# Mutating a minibinder against a Cellulophaga DUF2383 protein

The target is a DUF2383 domain-containing protein from Cellulophaga.

Target sequence: MNQEINDALNEITEIHLSLKEIYQKLSEESNTALKDTYEKKKNHFEELYKEMIQLIYNLGGKYIECKNPTEQELQDLIAMISTNKGAISNEKIEGKIETFKDVARQKYEVVLKAHNFSEDEEEVLKNHLRKL

Starting binder sequence: SEDDEERLERLIFRAARAAREIAFVIERMARSGSRNGRRNRYLRLWLRARLDRLRDVLEEIAEFQ

Predicted structure:
Amino acid sequence: MNQEINDALNEITEIHLSLKEIYQKLSEESNTALKDTYEKKKNHFEELYKEMIQLIYNLGGKYIECKNPTEQELQDLIAMISTNKGAISNEKIEGKIETFKDVARQKYEVVLKAHNFSEDEEEVLKNHLRKL
Amino acid sequence: SEDDEERLERLIFRAARAAREIAFVIERMARSGSRNGRRNRYLRLWLRARLDRLRDVLEEIAEFQ
Repeated sequence: MNQEINDALNEITEIHLSLKEIYQKLSEESNTALKDTYEKKKNHFEELYKEMIQLIYNLGGKYIECKNPTEQELQDLIAMISTNKGAISNEKIEGKIETFKDVARQKYEVVLKAHNFSEDEEEVLKNHLRKL
Repeated sequence: SEDDEERLERLIFRAARAAREIAFVIERMARSGSRNGRRNRYLRLWLRARLDRLRDVLEEIAEFQ
């Protein structure tokens, strides 16, 4: 697997991990009514994260944490949630999350165009697109 | 209106994100030189995708002016 495809898959994986962390923080700071919803979303992105890790290893690649504009912005969002406890509306946070989901979706689409995956590998990626 | 202002803010945020990603891709292509950067199918497809997205967002922003 070439380096740029490996890097692209790592970037997608980092988005899933960061979104999981965001929903973990939202769950920790939410009342009972929203806590279960955020836990389900956290578990969803944790599952996507684990499936990406497995896919990378099956392709002979390596998962390495990387820093890029998207990952930095997600870490900034996590920090803002932690320090501003309720000062920012959940609606505004979800709006920013949707932007990051759009980035991930486009990366899946480009990776699928740029590389010839096996049918099973391609199905994993297409299934992730449906689940974002 | 407040709804229009919020929508414009979202569009500007999306444009800024696209611009940062474009710069990141170009920087990677430049650092690779001609050996890998020009021939990297993924980077060229990703650059095209981000350029198309930025164009679409800027066209929407222009409708507010």

All structures and binding outcomes here are computed, not measured.

## Step 1: Phe24→His

Phe24, in the binder's first helix, rests against target Pro69. Does histidine here raise predicted binding?

Result: It doesn't; predicted binding is about flat, and the starting sequence remains the working design. His24 still meets Pro69, suggesting that one ring can stand in for the other, although binder Tyr42 loses its hydrogen bond to target Lys107.

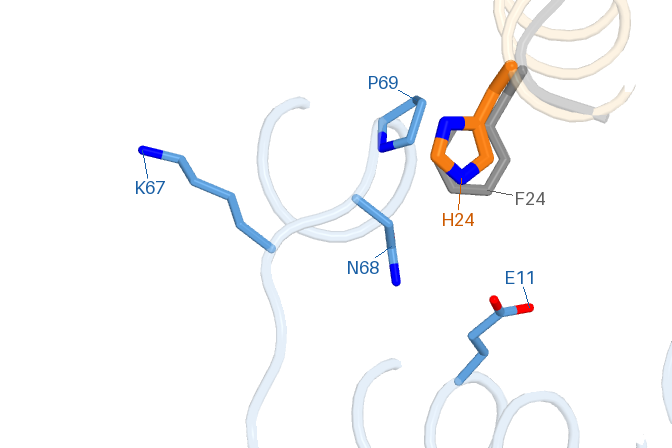
Phe24→His, with the old side chain in gray, the new one in orange, and target Glu11, Lys67, Asn68 and Pro69 in blue. These views use one predicted model apiece and draw its polar contacts as dashes; some don't hold up in repeat predictions, and the text doesn't count them.

## Step 2: Phe24→Met

The same binder phenylalanine, beside target Pro69, becomes methionine. Which label fits the prediction: beneficial, detrimental or neutral?

Result: Beneficial in the model, so Met24 enters the working design. It keeps the Pro69 contact, and a flexible nonpolar chain may fit there better than either ring. Elsewhere, binder Glu6 no longer sits near the like-charged target Glu91, while binder Arg28 and Trp46 lose contact with target Glu11 and Val103, respectively.

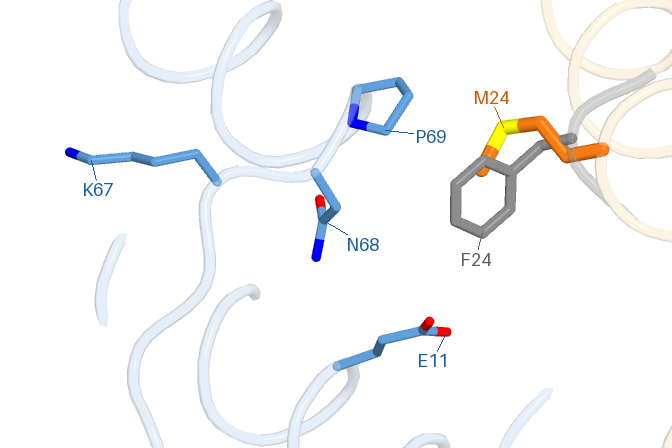
Phe24→Met beside target Glu11, Lys67, Asn68 and Pro69.

## Step 3: Arg53→Tyr

Arg53, in the binder's third helix, forms a salt bridge with target Asp102. Is a tyrosine here predicted to make a weaker binder?

Result: Yes, a far weaker one by prediction, and the mutation is dropped. The variant cannot be placed reliably on the target. Tyrosine lacks a positive charge to pair with Asp102, which may explain the loss.

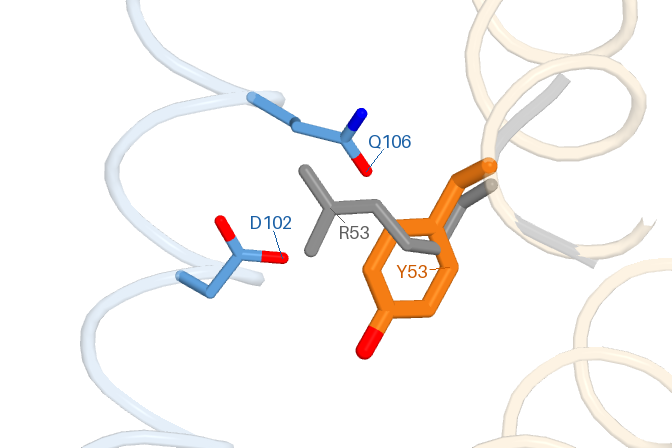
Arg53→Tyr overlaid on the earlier pose, near target Asp102 and Gln106.

## Step 4: Glu9→Arg + Leu45→Glu

Binder Glu9, in the first helix, grazes target Lys92, while Leu45, in the third, lies against target Lys113 and Ala114. Do arginine and glutamate in their places raise predicted binding?

Result: They don't; they lower it sharply in the model and are discarded. No dependable complex emerges. Arg9 may repel Lys92, and Glu45 may spoil a nonpolar contact, but this step cannot separate the effects.

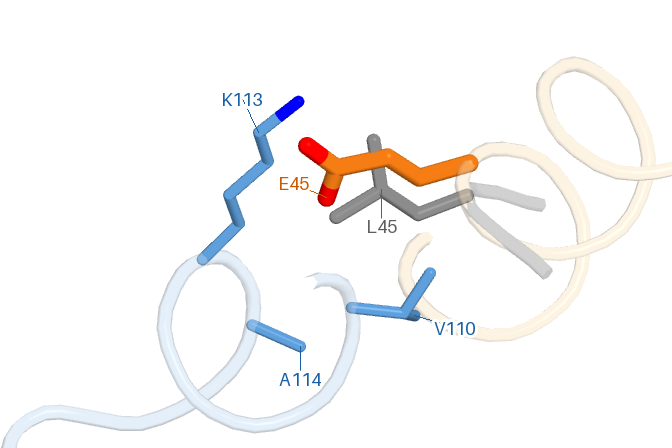
Leu45→Glu overlaid on the earlier pose, near target Val110, Lys113 and Ala114.

## Step 5: Tyr42→Trp

Tyr42, in the binder's third helix, nestles among target Glu4, Ile5, Ala8, Val110, Val111 and Ala114 and hydrogen-bonds to Lys107. Is tryptophan here predicted to be beneficial, detrimental or neutral?

Result: Strongly detrimental in the prediction, so Tyr42 stays. The variant's position is uncertain; plausibly the double ring is too bulky for this largely nonpolar pocket.

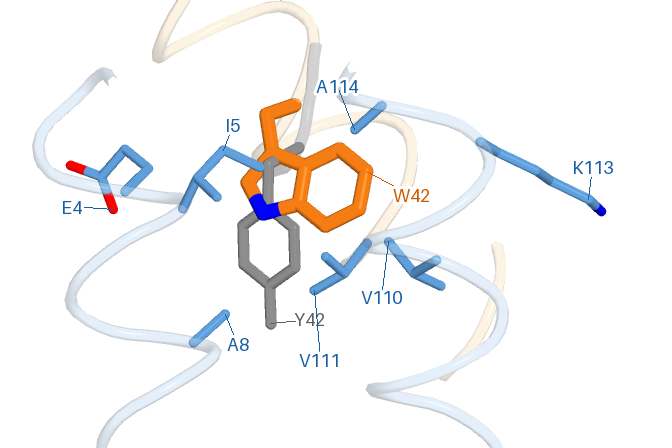
Tyr42→Trp overlaid on the earlier pose, among target Ile5, Ala8, Val110 and Val111.

## Step 6: Glu21→Ile + Met24→Phe

In the binder's first helix, Glu21 lightly brushes target Thr70 and Val103, and Met24 touches target Pro69. Would isoleucine at 21, with phenylalanine restored at 24, weaken predicted binding?

Result: Yes, predicted binding is much weaker, with no trustworthy bound arrangement, and neither mutation is kept. The starting design tolerates Phe24, so suspicion falls on replacing the charged Glu21, though that mutation is not tested alone.

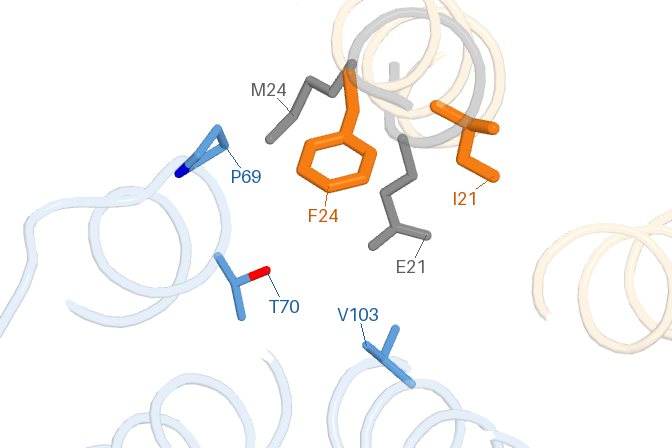
Glu21→Ile + Met24→Phe overlaid on the earlier pose, near target Pro69, Thr70 and Val103.

## Step 7: Phe13→Ile

Phe13, in the binder's first helix, presses against target Thr99 and Phe100. Does isoleucine improve predicted binding?

Result: It doesn't; computed binding falls steeply, and Phe13 is retained. The new contacts cannot be assigned with confidence. A shorter, branched side chain probably cannot cover the surface that the aromatic ring does.

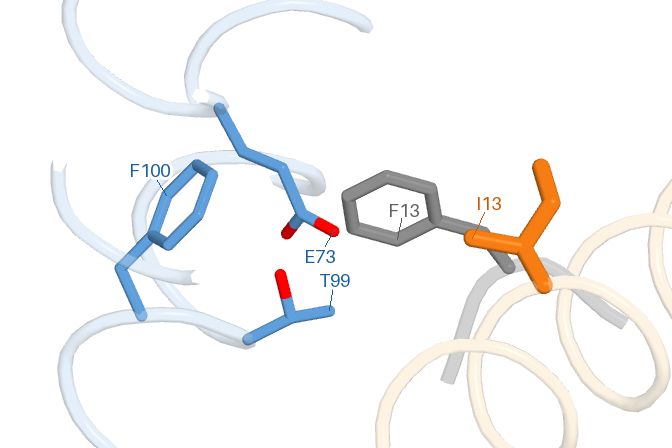
Phe13→Ile with target Glu73, Thr99 and Phe100.

## Step 8: Tyr42→Gln

Binder Tyr42, in the pocket that includes target Ile5, Ala8, Val110 and Val111, becomes glutamine. Is the expected effect beneficial, detrimental or neutral?

Result: Highly detrimental in the model, which finds no convincing placement, so tyrosine stays. Glutamine can form hydrogen bonds but likely leaves these nonpolar neighbors poorly covered. Together with the tryptophan result, this suggests that both size and shape matter here.

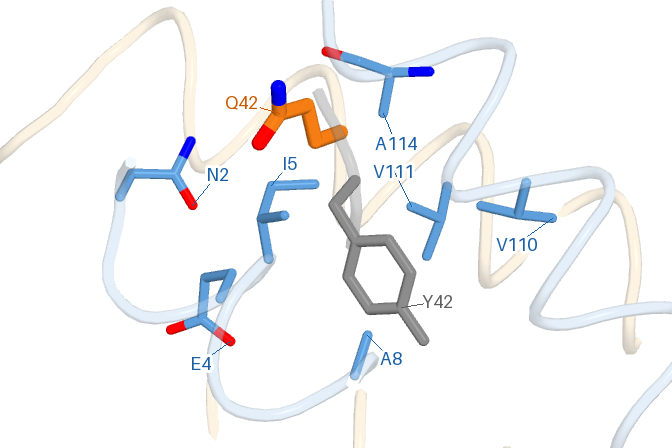
Tyr42→Gln overlaid on the earlier pose, among target Ile5, Ala8, Val110 and Val111.

## Step 9: Leu45→Met + Trp46→Ser

In the binder's third helix, Leu45 meets target Lys113 and Ala114, and Trp46 lies across target Gln106, Lys107 and Val110. Are methionine and serine here predicted to make a weaker binder?

Result: Yes, a much weaker one as modelled, and the pair is set aside. How it would dock is unclear. Shrinking tryptophan to serine plausibly removes substantial packing, but Met45 may also contribute.

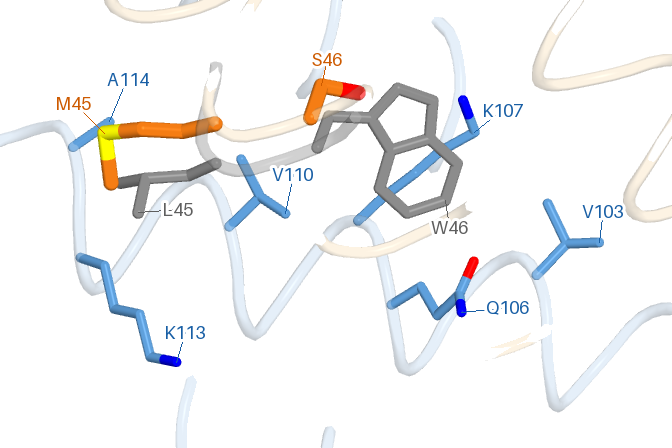
Leu45→Met + Trp46→Ser with target Gln106, Lys107, Val110, Lys113 and Ala114.

## Step 10: Glu9→Lys

Binder Glu9 makes only glancing contact with target Lys92. Does swapping it for lysine raise predicted binding?

Result: It doesn't; predicted binding drops greatly, leaving no reliable complex, and Glu9 stays. Repulsion from Lys92 is a reasonable inference and would also fit the Arg9 variant in step 4. Even a light contact may be sensitive to charge.

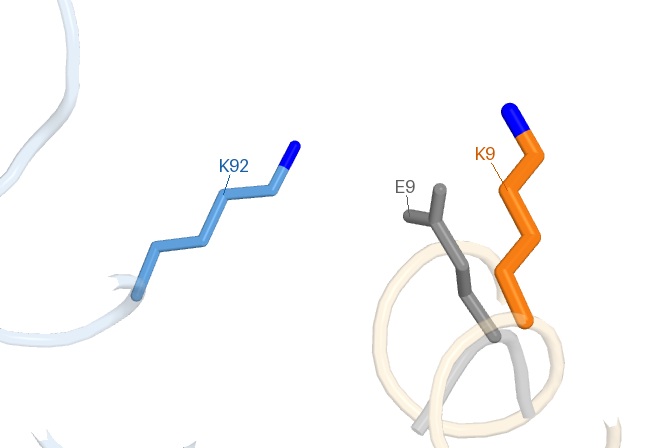
Glu9→Lys overlaid on the earlier pose, beside target Lys92.

## Step 11: Arg10→Leu

Arg10, in the binder's first helix, sits against target Gly95. Which label suits the prediction for leucine: beneficial, detrimental or neutral?

Result: Beneficial by prediction, and Leu10 joins the working design. It touches target Lys96 as well as Gly95, and binder Arg14 gains a hydrogen bond to target Thr99. Leucine can probably lie along the lysine's carbon chain without bringing another positive charge close.

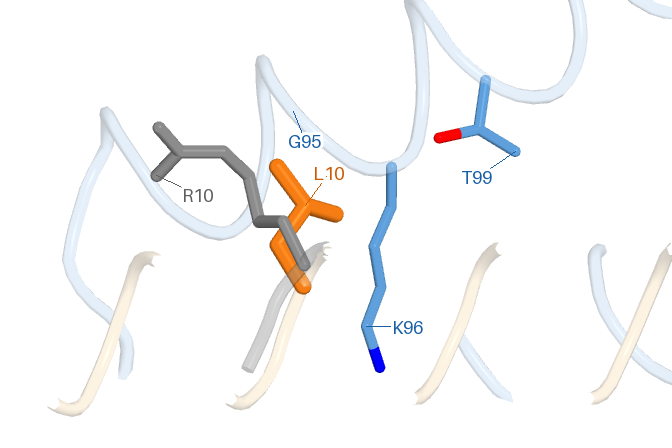
Arg10→Leu with target Gly95, Lys96 and Thr99.

## Step 12: Arg50→Ser

Arg50, in the binder's third helix, hydrogen-bonds to target Gln106. Is the binder expected to be weaker with serine here?

Result: Yes, it is predicted to be weaker, so Arg50 remains. Ser50 keeps the Gln106 bond, but binder Arg14, Arg28 and Trp46 lose interactions with target Thr99, Asp7 and Gln106, respectively, while binder Arg17 and Glu21 gain others. Arginine's reach and charge near target Asp102 may matter beyond the hydrogen bond.

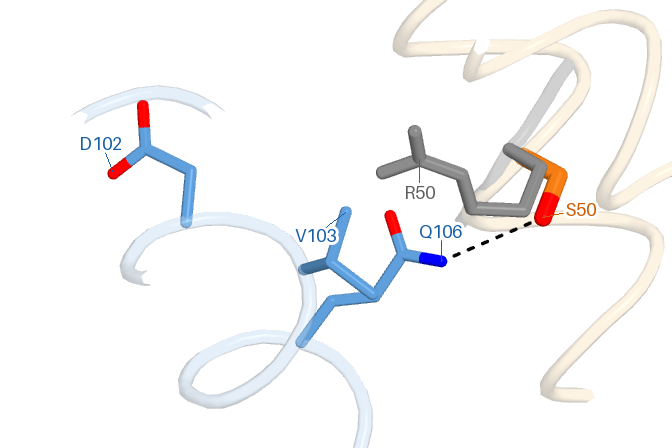
Arg50→Ser with target Asp102, Val103 and Gln106.

## Step 13: Trp46→Tyr + Ala49→Leu

Binder Trp46 covers target Gln106, Lys107 and Val110, while Ala49, a helical turn along, scarcely reaches Gln106 and Val110. Do tyrosine at 46 and leucine at 49 raise predicted binding?

Result: They do in the model, and both enter the working design. Tyr46 keeps tryptophan's partners, and Leu49 settles against Gln106 and Val110. Binder Arg17, Arg20 and Glu21 gain packing, although Arg28 loses salt bridges to target Glu4 and Asp7, and binder Tyr42 leaves Glu4. The pair may fill this surface more evenly, but neither mutation can be credited alone.

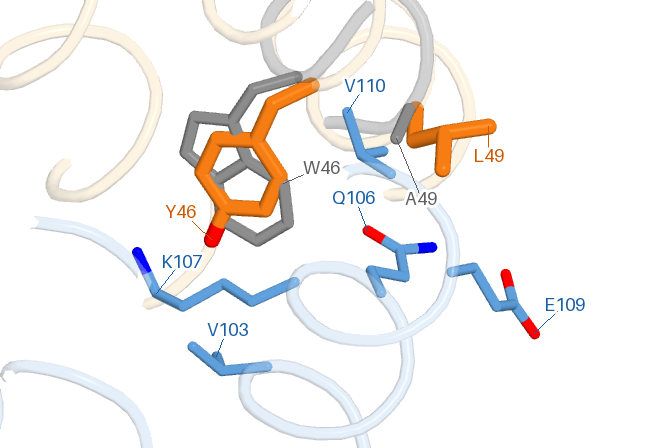
Trp46→Tyr + Ala49→Leu with target Val103, Gln106, Lys107, Glu109 and Val110.

## Step 14: Leu43→Ala + Arg48→Ala

In the binder's third helix, Leu43 leans on target Glu4, and Arg48 has no consistent target partner. Is trimming both to alanine predicted to be beneficial, detrimental or neutral?

Result: Detrimental as computed, so the working design is unchanged. Binder Ala43 and Tyr42 form backbone hydrogen bonds to Glu4, and Tyr42 regains packing there, but binder positions 40 and 43 lose theirs. Either this lost packing or an indirect effect of removing Arg48 could be responsible.

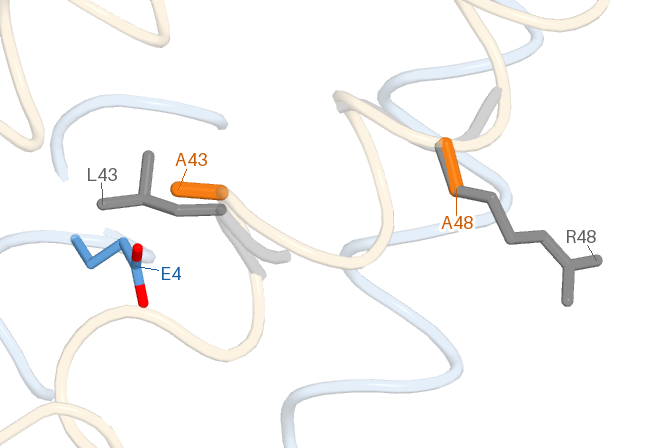
Leu43→Ala + Arg48→Ala with target Glu4.

## Step 15: Tyr42→Val + Tyr46→Glu

Binder Tyr42 contacts target Ile5, Ala8, Val110 and Val111, and binder Tyr46 contacts target Gln106, Lys107 and Val110. Would valine and glutamate in their places weaken predicted binding?

Result: Yes, modelled binding is far weaker, and both tyrosines stay. Val42 touches only target Glu4. Glu46 still meets Val110 and forms a salt bridge with Lys107, but lies near the like-charged target Glu11; binder Arg28 and Arg50 also approach the positive Lys107. An emptied pocket and charge repulsion may both contribute.

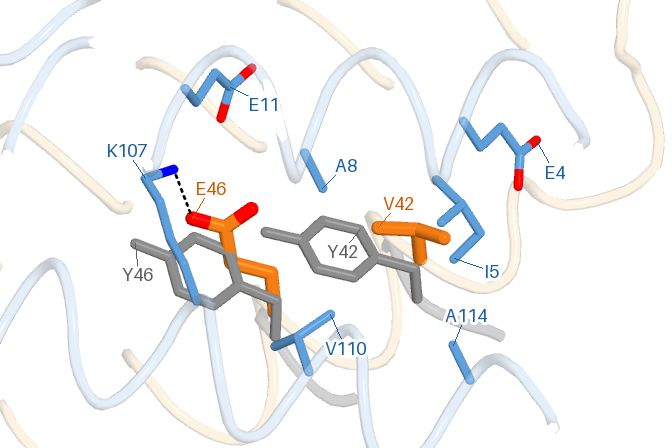
Tyr42→Val + Tyr46→Glu with target Glu4, Ile5, Ala8, Glu11, Lys107 and Val110.

## Step 16: Arg17→Ile

Arg17, in the binder's first helix, touches target Pro69, Thr70, Thr99, Phe100 and Val103, with a hydrogen bond to Thr70 and a salt bridge to Glu73. Does isoleucine raise predicted binding?

Result: It doesn't; predicted binding is roughly unchanged, and Arg17 stays. Ile17 rests against Thr70, Glu73, Thr99 and Phe100, and binder Phe13 and Arg20 gain contacts nearby. This packing may offset the lost polar interactions.

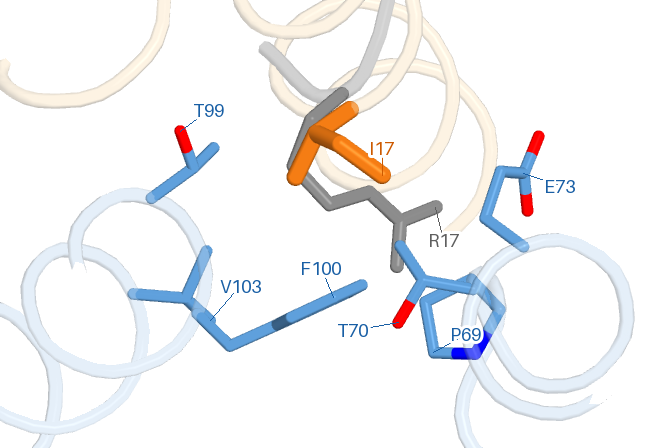
Arg17→Ile with target Pro69, Thr70, Glu73, Thr99, Phe100 and Val103.

## The final design and what the target wants

The best design carries Arg10→Leu + Phe24→Met + Trp46→Tyr + Ala49→Leu. It is predicted to bind far better than the start, with a confidently modelled interface.

Final binder sequence: SEDDEERLELLIFRAARAAREIAMVIERMARSGSRNGRRNRYLRLYLRLRLDRLRDVLEEIAEFQ

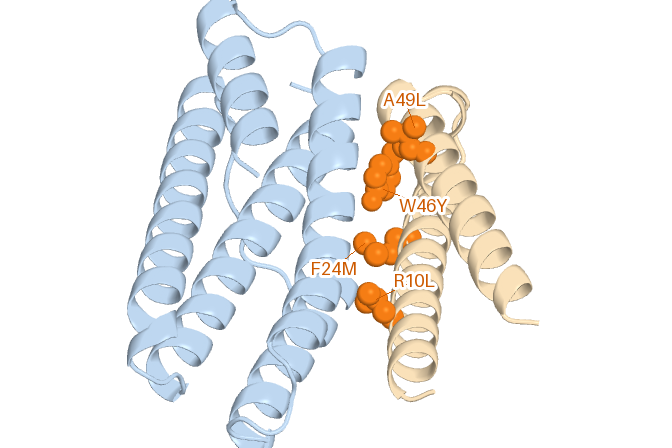
The final complex, with the target in pale blue, the binder in pale orange and side chains that differ from the start as orange spheres.

Along the binder's first helix, the predictions favor nonpolar packing: leucine at 10 against target Gly95 and Lys96, an aromatic ring at 13 against Thr99 and Phe100, and methionine at 24 against Pro69. They also favor glutamate at 9 opposite target Lys92 and, less certainly, at 21 opposite Lys107. Position 17 accepts arginine or isoleucine.

Along the third helix, they favor tyrosine at 42 in the target's Ile5, Ala8, Val110 and Val111 pocket, tyrosine at 46 paired with leucine at 49 over Gln106 and Val110, and arginines at 50 and 53 facing Asp102.

The predictions argue against a positive charge at binder position 9, isoleucine at 13, a larger or smaller replacement for Tyr42, and loss of either arginine facing Asp102. Serine or glutamate at 46, replacements for Leu45, and alanines at 43 and 48 also look unfavorable, though that evidence comes only from paired mutations.